The target was a phosphotyrosine protein phosphatase I domain-containing protein from Bacilli.

Target sequence: MKRVLFVCTGNTCRSPMAEAILKSKNLDGVEVKSAGVYASNGSAASANAKKVLEENQIDHHHQSSLLTGTQLEWADVVLTMTGSHKMAITGQYPQFSGKLFTLKEFVGETYDVDVVDPFGGNLYIYQETYKELDKLITKAIKKW

Starting minibinder sequence: MSREERLIQAALNYLRALFFIVVRLQEENGDRAEFYRGLAGEITHMIFFLESRQQRLRDARAAQ

In silico complex, binder last:
């Protein structure tokens, strides 16, 4: 059983797409959640995130969740979208630093460790973010 | 770092701290939890705008 927690700022753009992508792969023994460091609970994914998921035949019903210590305890691995997210979590929950990585560093990328926030962007920007997340998640699966 | 970048960073620091104050208000005031949840959501939105602007400024500087 591998429990994966994706984290971004508001849990309405990047991390819901990441959660949905990994869930859509239907891997045995994998559970997935997502949260936001500065999320207000109960928000739907952004309209463009939903549309990109629909375009890729992924049905995902999302409610945003504020990151908690309970979620961090639940996770076997925590994958943040940016180094800033990783630093924020490390500062607030240093006890979980051993399972905490940016998604990009987890898959071995060292130069640019951030998945850029598509917030405020058009559908094309969200489509590009989806493609990047799908590529990174495919690589991450091979490492657990 | 430009003056705009320094001011954006300061604003983000303030908003991030305020966010958790509002979350605490929500936790402690269950009868007004929806009000404070909405307020936290407004702060999340402001953080998104400033993070987006900050990223664009960093990208522009790196391109020089």
């Amino acid at each position: 059983m591998k429990r994966v927690l994706f984290v971004c700022t508001g849990n309405t753009c990047r991390s819901p797409m990441a959660e949905a992508i990994l869930k859509s792969k239907n891997l045995d023994g994998v559970e997935v959640k997502s949260a936001g460091v500065y999320a207000s609970n109960g928000s739907a994914a952004s309209a463009n995130a939903k549309k990109v998921l629909e375009e890729n035949q992924i049905d995902h019903h999302h409610q945003s969740s504020l990151l908690t210590g309970t979620q961090l305890e639940w996770a076997d691995v925590v994958l943040t979208m940016t180094g800033s997210h990783k630093m924020a979590i490390t500062g607030q929950y240093p006890q979980f630093s051993g399972k905490l990585f940016t998604l990009k560093e987890f898959v071995g990328e060292t130069y640019d460790v951030d998945v850029v926030d598509p917030f405020g962007g058009n559908l094309y920007i969200y489509q590009e973010t989806y493609k990047e997340l799908d590529k990174l998640i495919t690589k991450a699966i091979k490492k657990w | 770092m430009s003056r705009e970048e320094r001011l954006i960073q300061a604003a983000l620091n303030y908003l991030r701290a305020l966010f958790f104050i509002v979350v605490r208000l929500q936790e402690e005031n269950g009868d007004r939890a929806e009000f404070y949840r909405g307020l936290a959501g407004e702060i999340t939105h402001m953080i998104f705008f400033l993070e987006s602007r900050q990223q664009r400024l960093r990208d522009a500087r790196a391109a020089q």

All structures and outcomes below were predicted by computation, and none was checked by experiment.

The first candidate, F19V+V23M, was a far poorer predicted binder than the starting design. In the binder's first helix, F19 had rested against target Y38, A39 and L66, with V23 also touching L66. The variant could not be placed reliably on the target, so its contacts were unknown.

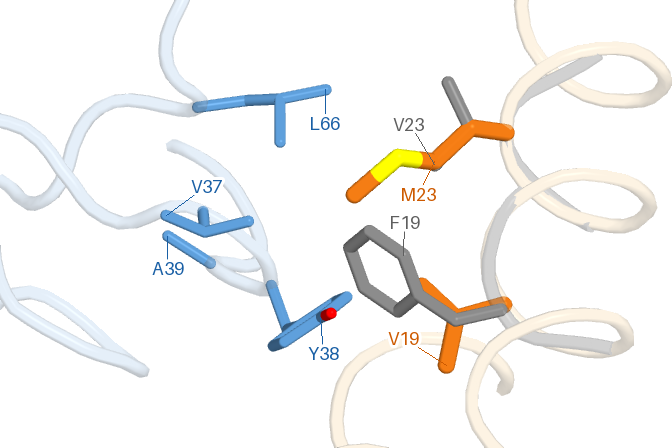
F19V+V23M overlaid on the earlier pose near target Y38, A39 and L66, with old side chains in gray, new ones in orange and target residues in blue. Each close-up shows one of several predicted models, with close polar atoms joined by dashes; some don't hold up in repeat predictions, and the text doesn't count them.

F19V alone was also far inferior to the starting design by the score, and again no dependable binding arrangement emerged. This substitution was therefore damaging even without V23M. Valine was probably too short to cover the surface that the phenyl ring had spanned across target Y38, A39 and L66.

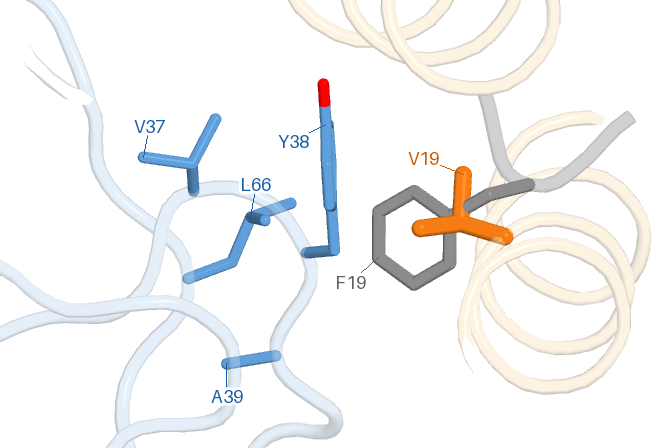
F19V beside target V37, Y38, A39 and L66.

D59R, in the second helix, gave a better predicted binder and became the best design so far. The aspartate had made no lasting contact, whereas arginine formed a salt bridge with target D112 and lay against V116. Binder Q55 also gained contact with target V116 and a hydrogen bond to the D117 backbone. A long, positive side chain plausibly suited this acidic loop better than a short, negative one.

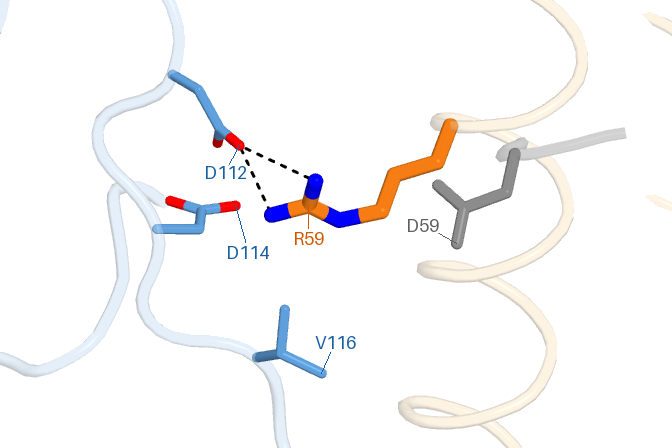
D59R with target D112, D114 and V116.

With V23W added, the candidate was inferior by the score to the D59R design. Tryptophan kept the first helix's contact with target L66 and also reached N41. The extra contact did not explain the decline, though the bulky ring may have fitted this spot poorly. Binder V23 stayed.

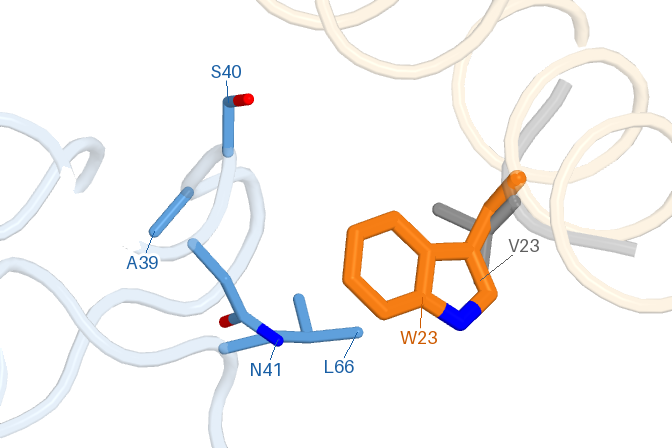
V23W near target A39, S40, N41 and L66.

E51D+Q55M made a poorer predicted binder. In the second helix, E51 had touched and hydrogen-bonded to target T9, which the shorter aspartate scarcely reached. Methionine lost Q55's packing against target V116 and its hydrogen bond to the D117 backbone, and only grazed D114. Both reach and polarity seemed to matter here, but their shares could not be separated.

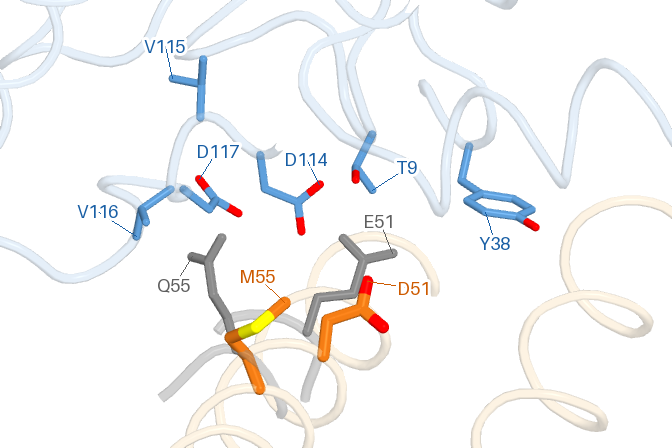
E51D+Q55M with target T9, D114, V116 and D117.

The next pair, F49N+R58E, was inferior by the score as well. Binder F49 had leaned on target F119, a contact that nearly vanished with asparagine. Farther along the second helix, R58 had only brushed target S84, and glutamate found no regular partner. Lost aromatic packing was the likelier cause, although the charge reversal could have contributed.

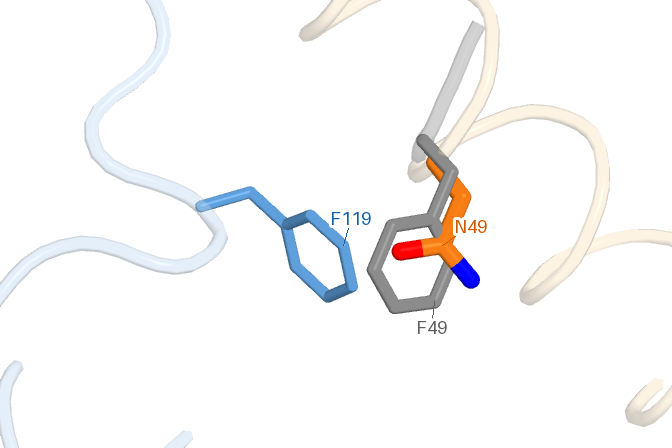
F49N beside target F119.

A40S+R59Y came out about level with the best design so far and was not kept. The binder's new serine hydrogen-bonded to target S40, which alanine had hardly touched. Tyrosine at 59 stayed against target V116 but gave up the salt bridge to D112. Either the gain offset the loss, or the salt bridge was dispensable while the packing remained.

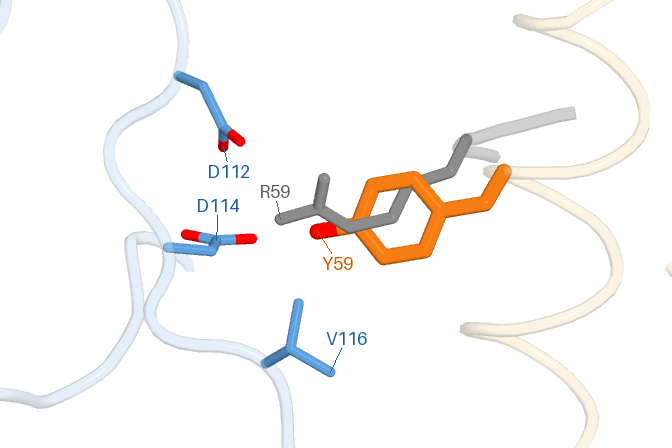
R59Y with target D112, D114 and V116.

A poorer predicted binder resulted from F20V+G41N. Valine in the first helix lost F20's packing against target Y38. In the second helix, the new asparagine met target S40 and made a backbone hydrogen bond with it, while binder R37 lost its bond to the backbone of target N41. Either loss could have been responsible, and both substitutions were dropped.

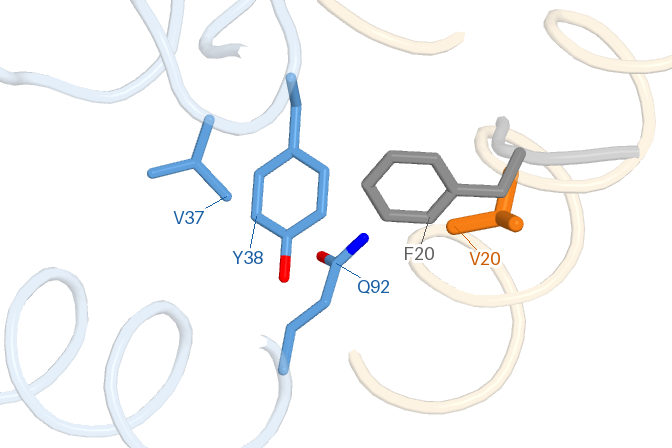
F20V near target V37, Y38 and Q92.

H45M+F49Y left the score essentially unchanged, so the D59R design remained the reference. Methionine settled against target F119, which binder H45 had only skimmed, and tyrosine preserved the contact from position 49 to the same ring. Either aromatic residue appeared acceptable at 49, and the added packing brought no evident benefit.

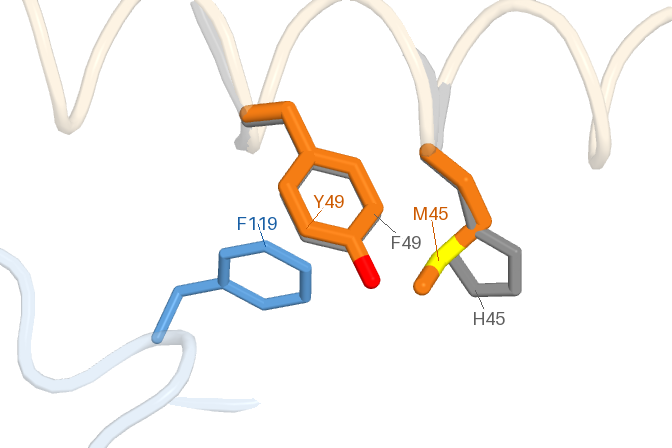
H45M+F49Y around target F119.

By the score, E51Y+R58V was far inferior. The candidate had no trustworthy placement on the target, leaving only the old contacts to interpret. Binder E51 had hydrogen-bonded to target T9, whereas R58 had been marginal at S84. A large ring may not have fitted where glutamate did, but the tyrosine was not tested alone.

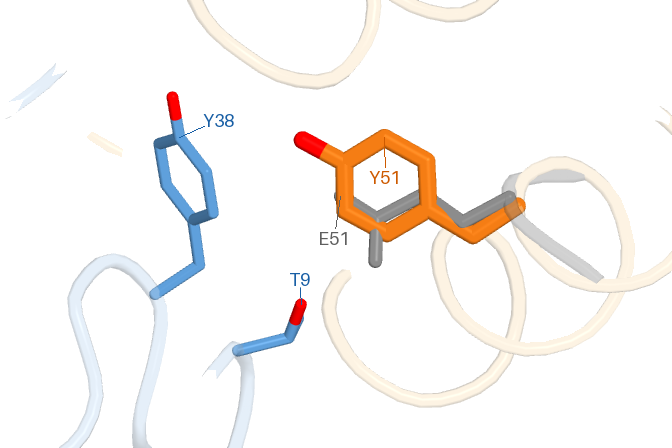
E51Y overlaid on the earlier pose near target T9 and Y38.

G41A+F48E produced a far better predicted binder, and both substitutions joined D59R in the best design so far. Binder F48 had sat against target T9, G10, D117 and F119. Glutamate retained the T9 and F119 contacts and added a hydrogen bond to T12. Three hydrogen bonds to the target backbone also appeared: binder S52 to F119, Q55 to V115 and R59 to D114. A slimmer side chain may have let the second helix seat more closely. Alanine at 41, like glycine, hardly met target S40, but it generally stabilizes helices and may have shared in the gain.

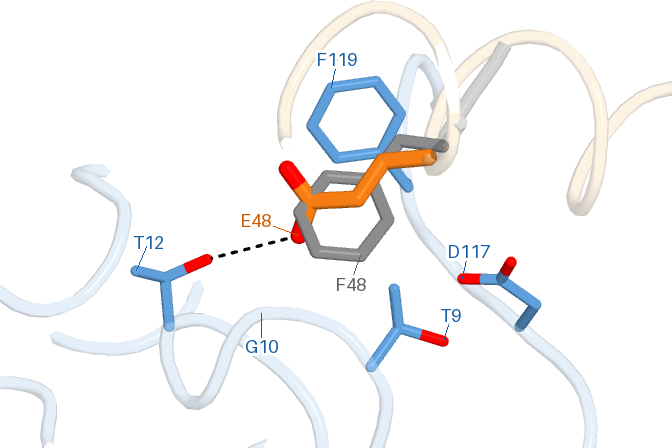
F48E among target T9, G10, T12, D117 and F119.

R56K made no real difference to predicted binding and was set aside. The binder's arginine had lightly brushed target D117, P118, F119 and G121, while lysine held no persistent contact. Those glancing interactions apparently contributed little.

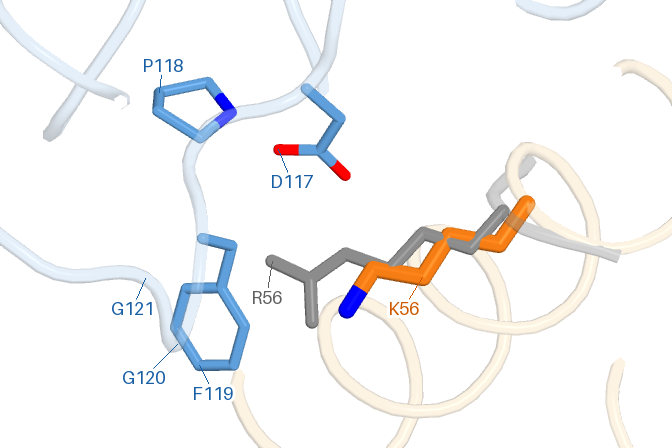
R56K near target D117, P118, F119 and G121.

H45E+E48Q was likewise comparable by the score and was not carried forward. Glutamate at binder position 45 lay against target F119, as histidine now did in the best design so far. Glutamine at 48 reproduced the packing with target T9 and F119 and the hydrogen bond to T12, suggesting that a negative charge was unnecessary there.

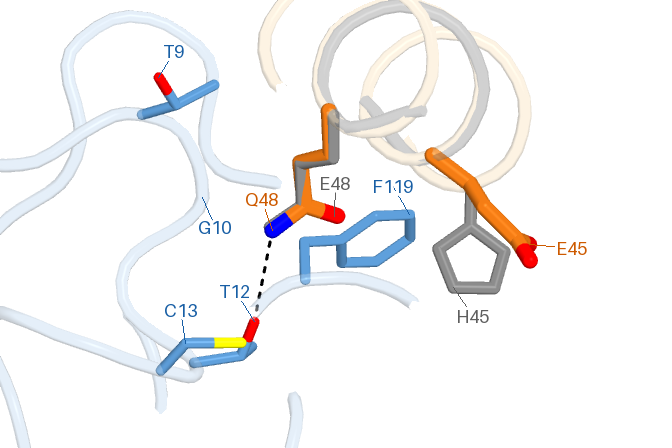
H45E+E48Q with target T9, T12 and F119.

The candidate carrying R37N+E48M was superior by the score and became the best design so far. Methionine kept the contacts with target T9 and F119 without bonding to T12. Asparagine at 37 lost arginine's backbone hydrogen bond with target S40, but kept the bond to the backbone of target N41 and packed against that residue. Binder T44 gained packing with target Y38, while binder H45 lost its packing with F119. Neither substitution was isolated, but the results with glutamate, glutamine and methionine suggested that a flexible, unbranched shape mattered more at 48 than the hydrogen bond.

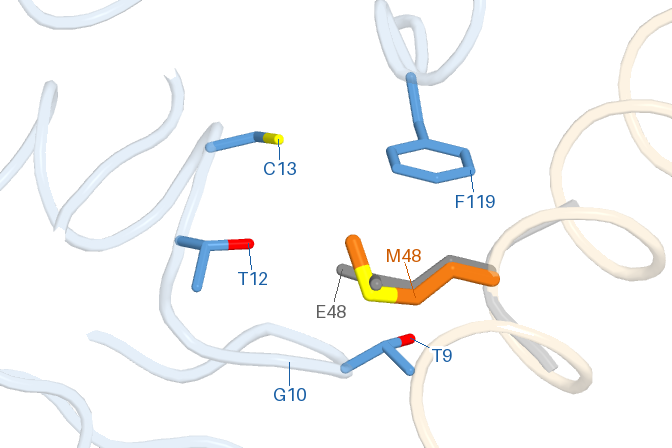
E48M among target T9, G10, T12, C13 and F119.

F20I was about as good a predicted binder as this design, and F20 was retained. The phenyl ring had touched target Y38 and Q92, whereas isoleucine made no stable contact. That packing thus seemed dispensable here, which cautioned against blaming the earlier F20V+G41N result on loss of the ring alone.

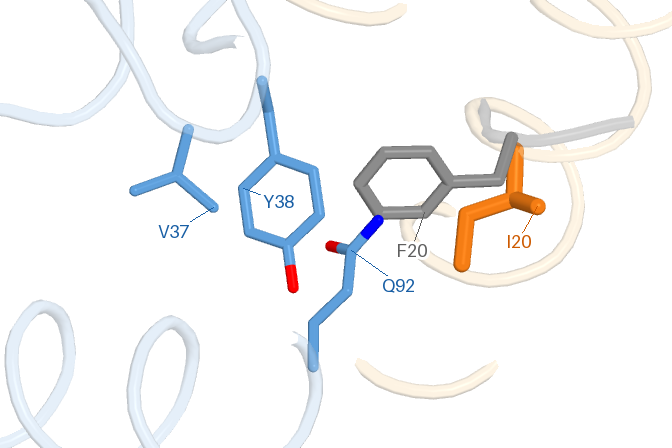
F20I near target V37, Y38 and Q92.

A41Y+R56M was on a par with the best design so far by the score and was not adopted. Tyrosine only grazed target S40 and S43, and methionine lost arginine's faint contacts around target P118. Binder T44 gained a hydrogen bond to the backbone of target S40, and binder H45 again rested on F119. The contacts did not explain why these additions brought no advantage.

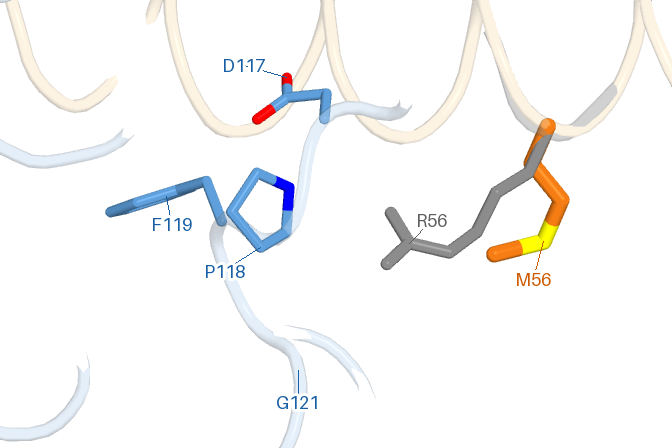
R56M near target D117, P118, F119 and G121.

The best design overall carried R37N+G41A+F48M+D59R, all in the second helix, and was a far better predicted binder than the start, with a confidently modelled interface.

Final sequence: MSREERLIQAALNYLRALFFIVVRLQEENGDRAEFYNGLAAEITHMIMFLESRQQRLRRARAAQ

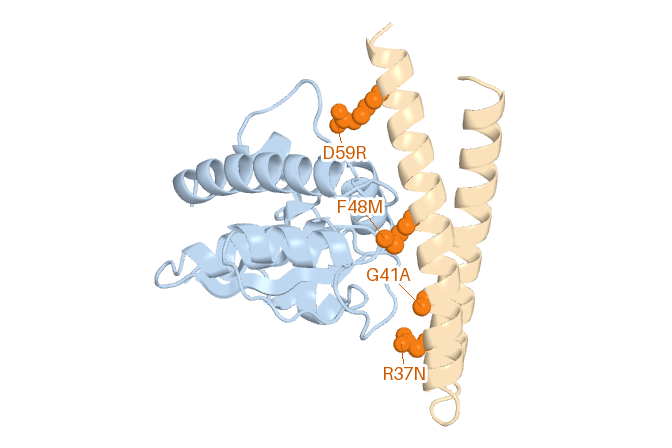
The whole final complex, with the target in pale blue, the binder in pale orange and the side chains that differ from the start as orange spheres.

Against this target, the predictions favored a first helix that covered target Y38, A39 and L66. Binder F19 was the clearest requirement, with a compact valine at 23 preferred over tryptophan. Binder R16, F20, T44 and I47 also surrounded Y38, although F20 was replaceable and the other three were never varied.

Along the second helix, the favored design combined asparagine at 37 against target N41, alanine at 41, a flexible residue such as methionine at 48 against target T9 and F119, and an aromatic ring at 49 against F119. Polar residues completed the interface: binder E51 bonded to target T9, S52 and Q55 bonded to the backbone of the target's V115 to F119 stretch, and R59 paired with target D112. Binder positions 45 and 56 tolerated the changes tried.

The predictions argued against valine at 19, tryptophan at 23 and aspartate at 59. Less certainly, because the evidence came from pairs, they also disfavored a phenyl ring at 48, a small polar residue at 49, a shorter or bulkier residue at 51, and loss of the amide at 55 or the arginine at 58.